Researcher: The target is a putative dehydrogenase/reductase oxidoreductase protein.

Target sequence: MQQRPRHPSGLTRVSYPGFSAYAAAKAAVEMLSVYMARELGGRGITVNTIAPGAIATDFGGGLVRDDAEVNAQFAAMTALGRVGVPEDIGPMIASLLRDDNRWVTAQRIEVSGGQTI

Starting minibinder: GEEEIFYYVVIINRRINDEEDLEEIEKYANKILAAKDEEEFEKLLAEFQKLLKKISKNSKIDPILIAILKQLKEIEKFFKRAGFRTFIIINS

Modeller: All structures and binding outcomes here are computed predictions, not measurements.

Researcher: Do the binder mutations Glu26 to Phe and Ala35 to Thr strengthen binding?

Modeller: No, predicted binding gets much weaker. Glu26, in the first helix, lies against target Gly90 and Pro91, while loop residue Ala35 only grazes target Phe59. The variant has no reliable pose, so the cause is unclear, though a rigid ring may fit poorly so near the target's backbone.

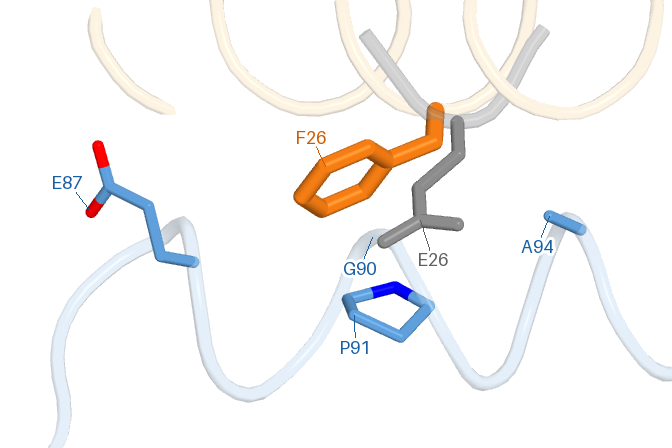
Glu26 to Phe beside target Gly90 and Pro91, with the old side chain gray, the new one orange and target residues blue. Dashes in these pictures mark polar contacts in a single prediction; the discussion ignores those that don't recur across predictions.

Researcher: Does Ile68 to Val with Ile75 to Glu make the binder stick better?

Modeller: No, it makes predicted binding worse. Both sit in the third helix. Position 68 trades target Met36 for Leu32, and Glu75 loses isoleucine's contact with target Val29. A smaller side chain and a new charge probably both suit this hydrophobic surface poorly.

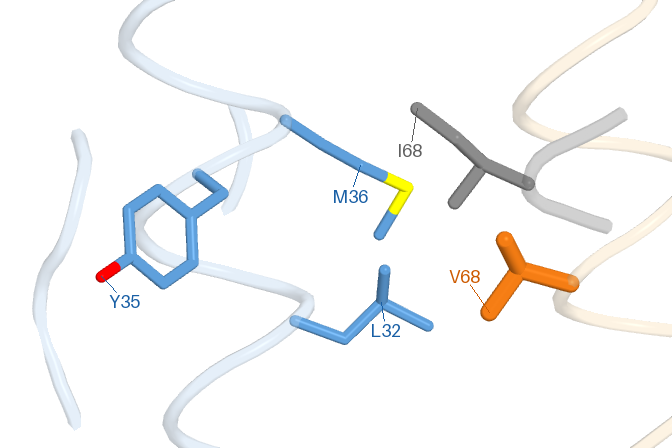
Ile68 to Val near target Leu32, Tyr35 and Met36.

Researcher: Does Asn17 to Lys with Phe79 to Leu hold the target more firmly than the parent sequence does?

Modeller: No, about as firmly, by prediction. Loop position 17 still touches target Asp99. In the third helix, Phe79 covers target Tyr22, Ala25, Lys26 and Val29, while leucine reaches only Ala25, so the ring's extra reach seems dispensable.

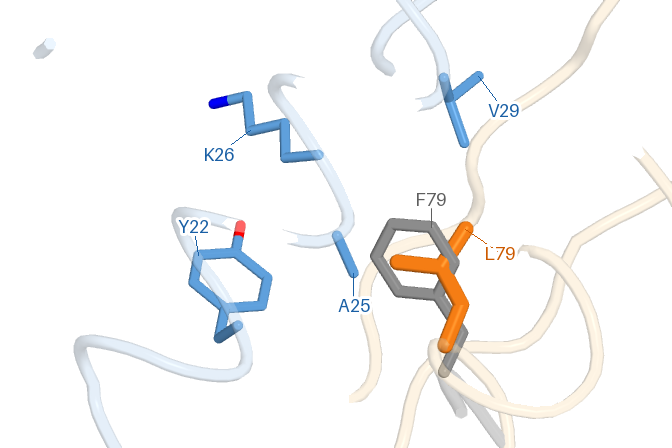
Phe79 to Leu facing target Tyr22, Ala25, Lys26 and Val29.

Researcher: Would Glu2 to Asp, Tyr7 to Lys, Ile11 to Arg and Ala34 to Leu give me a better binder?

Modeller: No, a far worse one is predicted, with no dependable pose. In the parent sequence, Glu2 hydrogen-bonds to target Ser15, and Ala34 hardly meets the target. On the first strand, Tyr7 rests on target Pro52 and Ile55, and Ile11 sits among target Ile50, Ile93, Leu96 and Leu97. Putting charges on these nonpolar patches is a plausible cause.

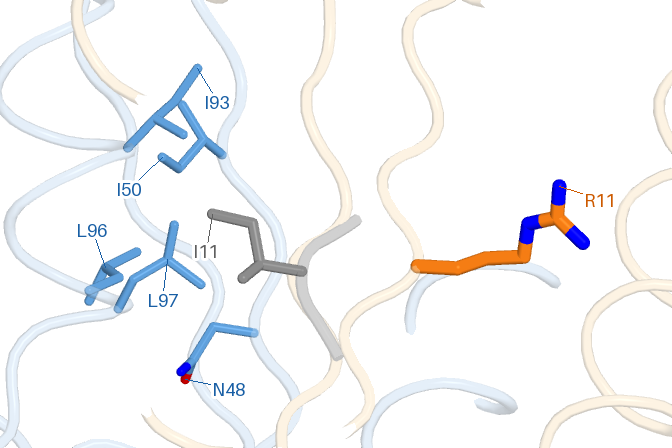
Ile11 to Arg, laid onto the parent sequence's pose, among target Ile50, Ile93, Leu96 and Leu97.

Researcher: What is the expected affinity change for Val9 to Ile with Leu22 to Pro?

Modeller: None to speak of is expected. Ile9 keeps valine's backbone pairing with target Ile50 and its packing against Ile50 and Ile93. Pro22, in the first helix, largely gives up leucine's hold on target Leu97 and Arg98. New contacts near the binder's N-terminus may compensate.

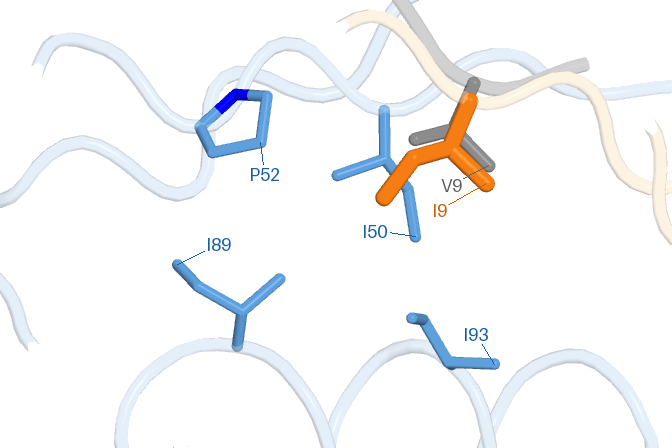
Val9 to Ile beside target Ile50 and Ile93.

Researcher: Is Val9 to Ile with Ile16 to Met deleterious to binding?

Modeller: No, it is predicted to be neutral. Ile9 again behaves like valine. In the loop, Met16 retains packing and backbone pairing with target Leu97 and adds a backbone hydrogen bond to target Asp99, without evident benefit.

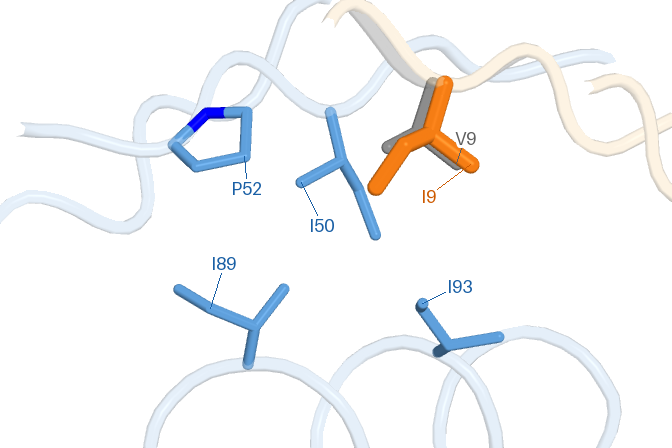
Val9 to Ile near target Ile50, Pro52, Ile89 and Ile93.

Researcher: Do Ala35 to Leu, Phe78 to Tyr, Phe87 to Asn and Ile89 to Tyr strengthen binding?

Modeller: No, modelled binding gets much weaker. Tyr78 touches target Ala21 and Ala25 just as phenylalanine does, and the other positions lose only marginal contacts. Binder Tyr8, however, loses target Val29 and Thr49. Changing positions 87 and 89, on the second strand, might disturb the binder's fold, but the contacts do not settle it.

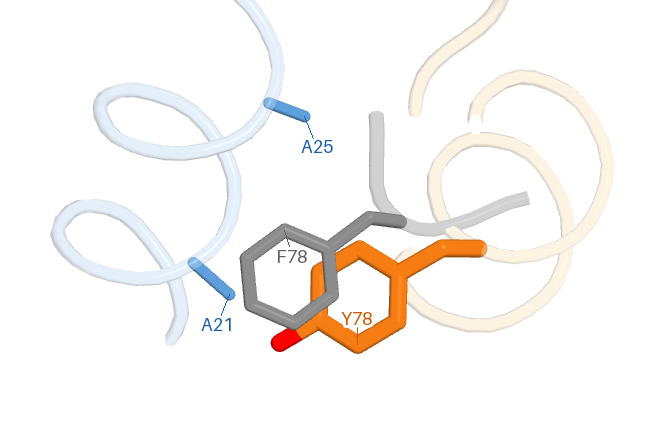
Phe78 to Tyr against target Ala21 and Ala25.

Researcher: Does Tyr8 to Met with Ile68 to Tyr make the binder stick better?

Modeller: Yes, it improves predicted binding, and this variant becomes the parent sequence. Met8 keeps tyrosine's packing against target Lys26, Val29, Glu30, Thr49 and Ala51, though not its hydrogen bonds. Where Ile68 meets only target Met36, Tyr68 spans Leu32, Tyr35, Met36 and Glu39, hydrogen-bonding to that glutamate. A ring with a polar tip plausibly suits this hydrophobic patch with an acidic edge, but either mutation could be responsible.

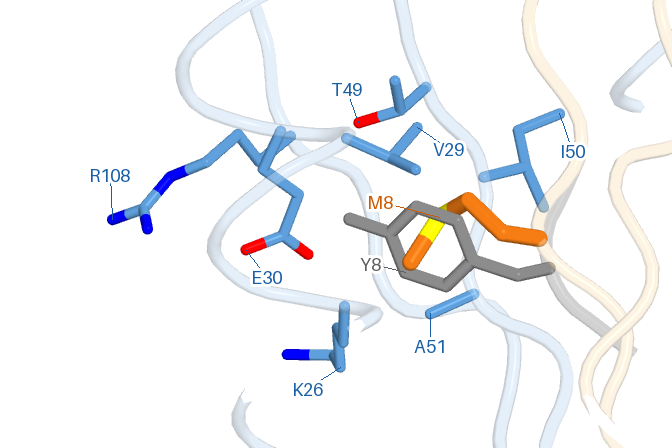
Tyr8 to Met among target Lys26, Val29, Glu30, Thr49 and Ala51.

Researcher: Does Glu19 to Asp with Phe79 to Leu leave the target more firmly bound?

Modeller: No, the predicted hold is about the same. The shorter acid at 19 preserves the salt bridge with target Arg98. Leu79 touches target Tyr22 and Ala25, where phenylalanine now touches Ala21, Ala24 and Ala25, so leucine again seems adequate.

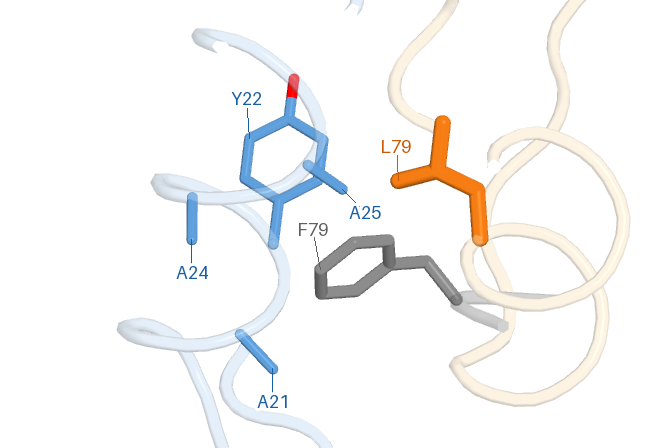
Phe79 to Leu near target Ala21, Tyr22, Ala24 and Ala25.

Researcher: Would Glu4 to Met with Ile25 to Gln give me a better binder?

Modeller: No, an equivalent one is predicted. Glu4, in the N-terminal loop, merely brushes target Val14, whereas methionine rests on target Phe74. Gln25 keeps isoleucine's contact with target Leu97. Binder Arg15 loses its salt bridge with target Asp99, so gains and losses may cancel.

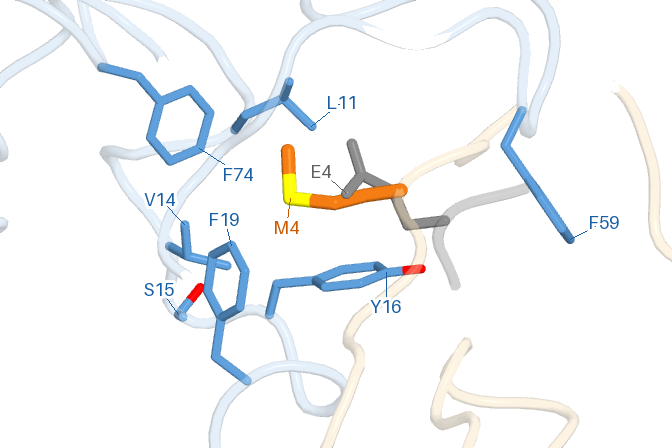
Glu4 to Met near target Val14 and Phe74.

Researcher: What affinity change is expected from Ile16 to Val with Ile75 to Leu?

Modeller: Essentially none is predicted. Val16 retains packing and backbone pairing with target Leu97. Leu75 stays on target Ala28 but leaves Val29. Both remain aliphatic, which may be why they are tolerated.

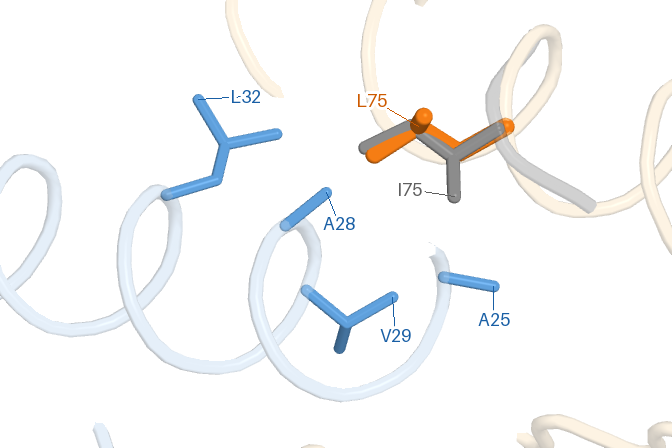
Ile75 to Leu facing target Ala28 and Val29.

Researcher: Is Ala29 to Val with Ala82 to Glu deleterious?

Modeller: No, it is predicted to be advantageous, and both mutations join the parent sequence. In the first helix, Ala29 touches target Ile93, and valine reaches Gly90 too, perhaps filling space left by glycine's missing side chain. Position 82, in the third helix, moves from target Pro17 to Ala21. Binder Arg15 also gains hydrogen bonds to target Thr46 and the Leu96 backbone, so the credit is hard to assign.

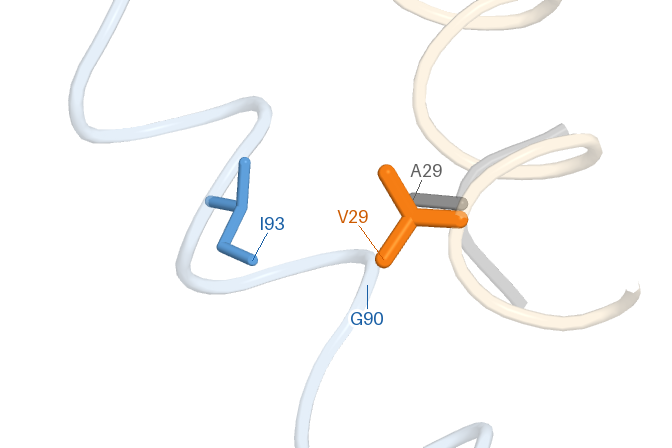
Ala29 to Val against target Gly90 and Ile93.

Researcher: Do Glu2 to Pro, Ile12 to Phe, Glu26 to Asp and Ile64 to Leu strengthen binding?

Modeller: No, predicted binding gets weaker. Phe12, on the first strand, adds target Leu40 to Met36 and Val47, and Leu64 adds target Glu39 and Arg43 to Leu40. Asp26 stays on target Gly90 and Pro91, while Pro2 loses a faint contact. Binder Asn13 loses a hydrogen bond to target Thr46, so the bulkier ring next door may unsettle the strand.

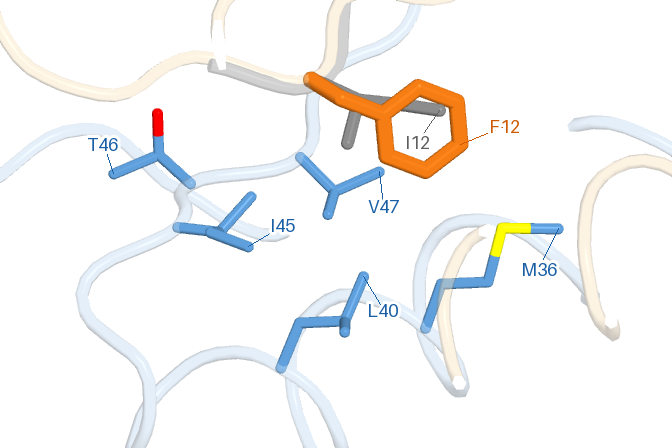
Ile12 to Phe among target Met36, Leu40 and Val47.

Researcher: Do Ile5 to Gln, Glu26 to Leu, Ile75 to Lys and Ile89 to Tyr make the binder stick better?

Modeller: No, they make computed binding worse. Gln5 stays on target Phe59 and adds hydrogen bonds to Thr57 and the Ile55 backbone. Leu26 extends its packing to target Ala94, Lys75 keeps target Val29 but loses Ala28, and Tyr89 makes no lasting contact. The pose shifts, and binder Asn13 loses hydrogen bonds to target Thr46. A charge at 75 is again a suspect.

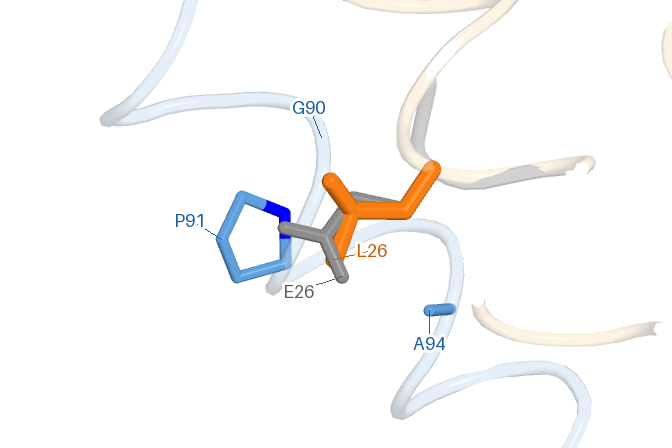
Glu26 to Leu beside target Gly90, Pro91 and Ala94.

Researcher: With Phe6 to Glu, Asn13 to Thr, Glu38 to Asp and Glu76 to Phe, is the target bound more firmly?

Modeller: Yes, more firmly in the prediction, making this the parent sequence. Glu6 replaces packing against target Tyr22 with a hydrogen bond. Thr13 loses one hydrogen bond to target Thr46 but keeps the backbone pairing and its contact with target Leu97. Threonine favors strands, which may steady that pairing. Position 38 stays off the interface, and Phe76 newly grazes target Val29. No mutation can be credited alone.

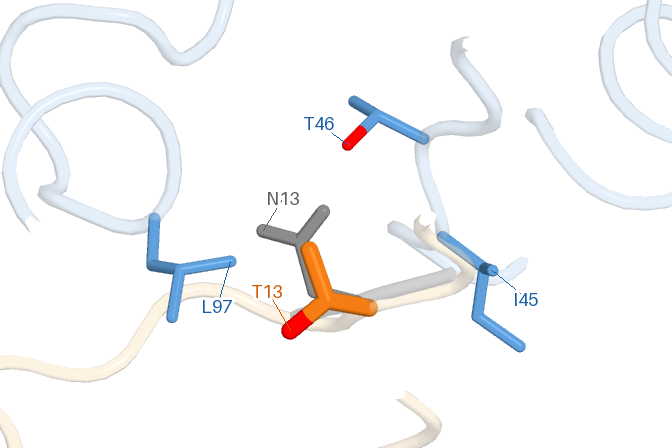
Asn13 to Thr beside target Ile45, Thr46 and Leu97.

Researcher: Would Arg15 to Gln with Phe84 to Ile give me a better binder?

Modeller: No, a comparable one is expected. Gln15 remains against target Asp99 and Arg102 but lacks arginine's hydrogen bonds to Thr46 and the backbone of Leu96 through Arg98. Ile84 takes over the contact with target Tyr22. That loop's hydrogen-bond network appears less important than it looks.

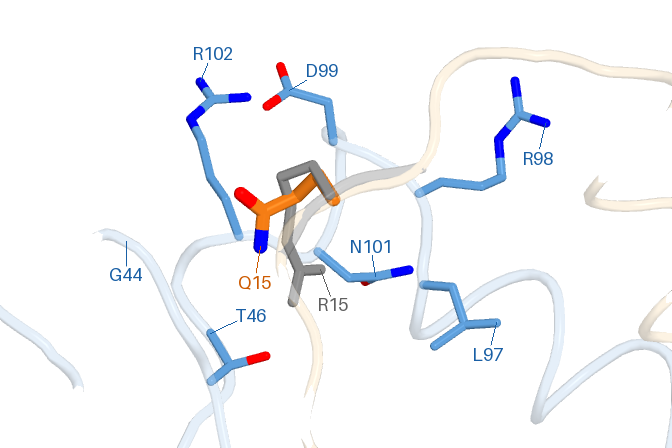
Arg15 to Gln near target Thr46, Arg98, Asp99 and Arg102.

Researcher: What is the expected affinity change for Asp62 to Asn, Leu72 to Gln, Ile75 to Tyr and Phe79 to Tyr?

Modeller: A decrease is predicted. Asn62 loses the salt bridge with target Arg43. Gln72 exchanges packing on target Val29, Leu32 and Met36 for a hydrogen bond to Ser33. Tyr75 slips off target Ala25 and Val29 toward Leu32, and Tyr79 loses steady contact altogether. Making the third helix's face more polar probably suits this surface badly.

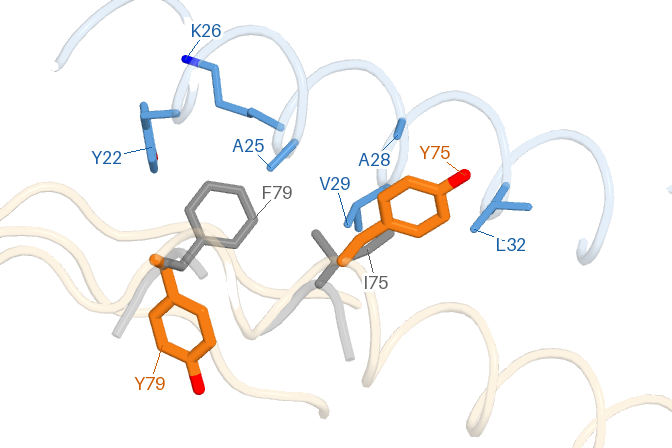
Ile75 to Tyr and Phe79 to Tyr facing target Tyr22, Ala25, Ala28, Val29 and Leu32.

Researcher: Are Tyr7 to Thr, Ile11 to Leu, Leu65 to Tyr and Gln71 to Thr deleterious together?

Modeller: Yes, they are predicted to be deleterious. Yet Thr7 keeps target Pro52, Leu11 keeps target Asn48, Ile50 and Ile93, Thr71 keeps target Leu32, and Tyr65 adds target Ile45 to Leu40. Some packing disappears elsewhere, including binder Leu72 on target Met36, but the contacts offer no clear explanation.

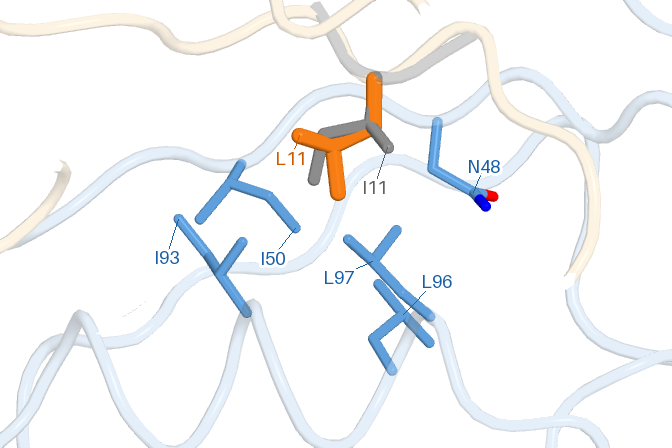
Ile11 to Leu near target Asn48, Ile50 and Ile93.

Researcher: Which design comes out best?

Modeller: The one carrying Phe6 to Glu, Tyr8 to Met, Asn13 to Thr, Ala29 to Val, Glu38 to Asp, Ile68 to Tyr, Glu76 to Phe and Ala82 to Glu. It is predicted to bind far better than the starting design, with a confidently modelled interface.

Its sequence: GEEEIEYMVVIITRRINDEEDLEEIEKYVNKILAAKDDEEFEKLLAEFQKLLKKISKNSKIDPILIAYLKQLKEIFKFFKREGFRTFIIINS

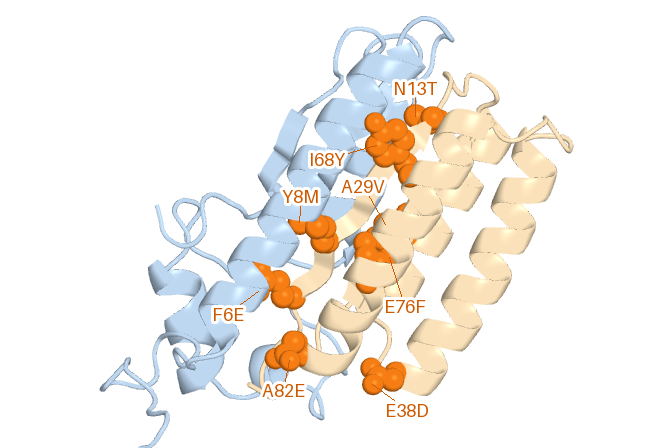
The final complex, with the target pale blue, the binder pale orange and side chains that differ from the start as orange spheres.

Researcher: What does this target want from a binder?

Modeller: The predictions favor a strand whose positions 9, 11 and 13 pair with the backbone of target Ile50, Asn48 and Thr46. The best design has beta-branched residues there, flanked by hydrophobic Met8 and Ile12. Its first helix sets Glu26 and a compact Val29 against target Gly90, and acids at 19 and 62 meet target Arg98 and Arg43.

They also favor a hydrophobic third helix along target Ala21 to Leu40: tyrosine at 68 reaching target Glu39, aliphatic residues at 72 and 75, and phenylalanine or leucine at 79. Loop positions 15 to 17 appear forgiving.

The predictions argue against charges at 7, 11 or 75, polar groups at 72 or 79, and replacing Glu26, although each of those changes comes with other mutations. Added contacts alone are a poor guide, since several variants gain them and still have weaker predicted binding.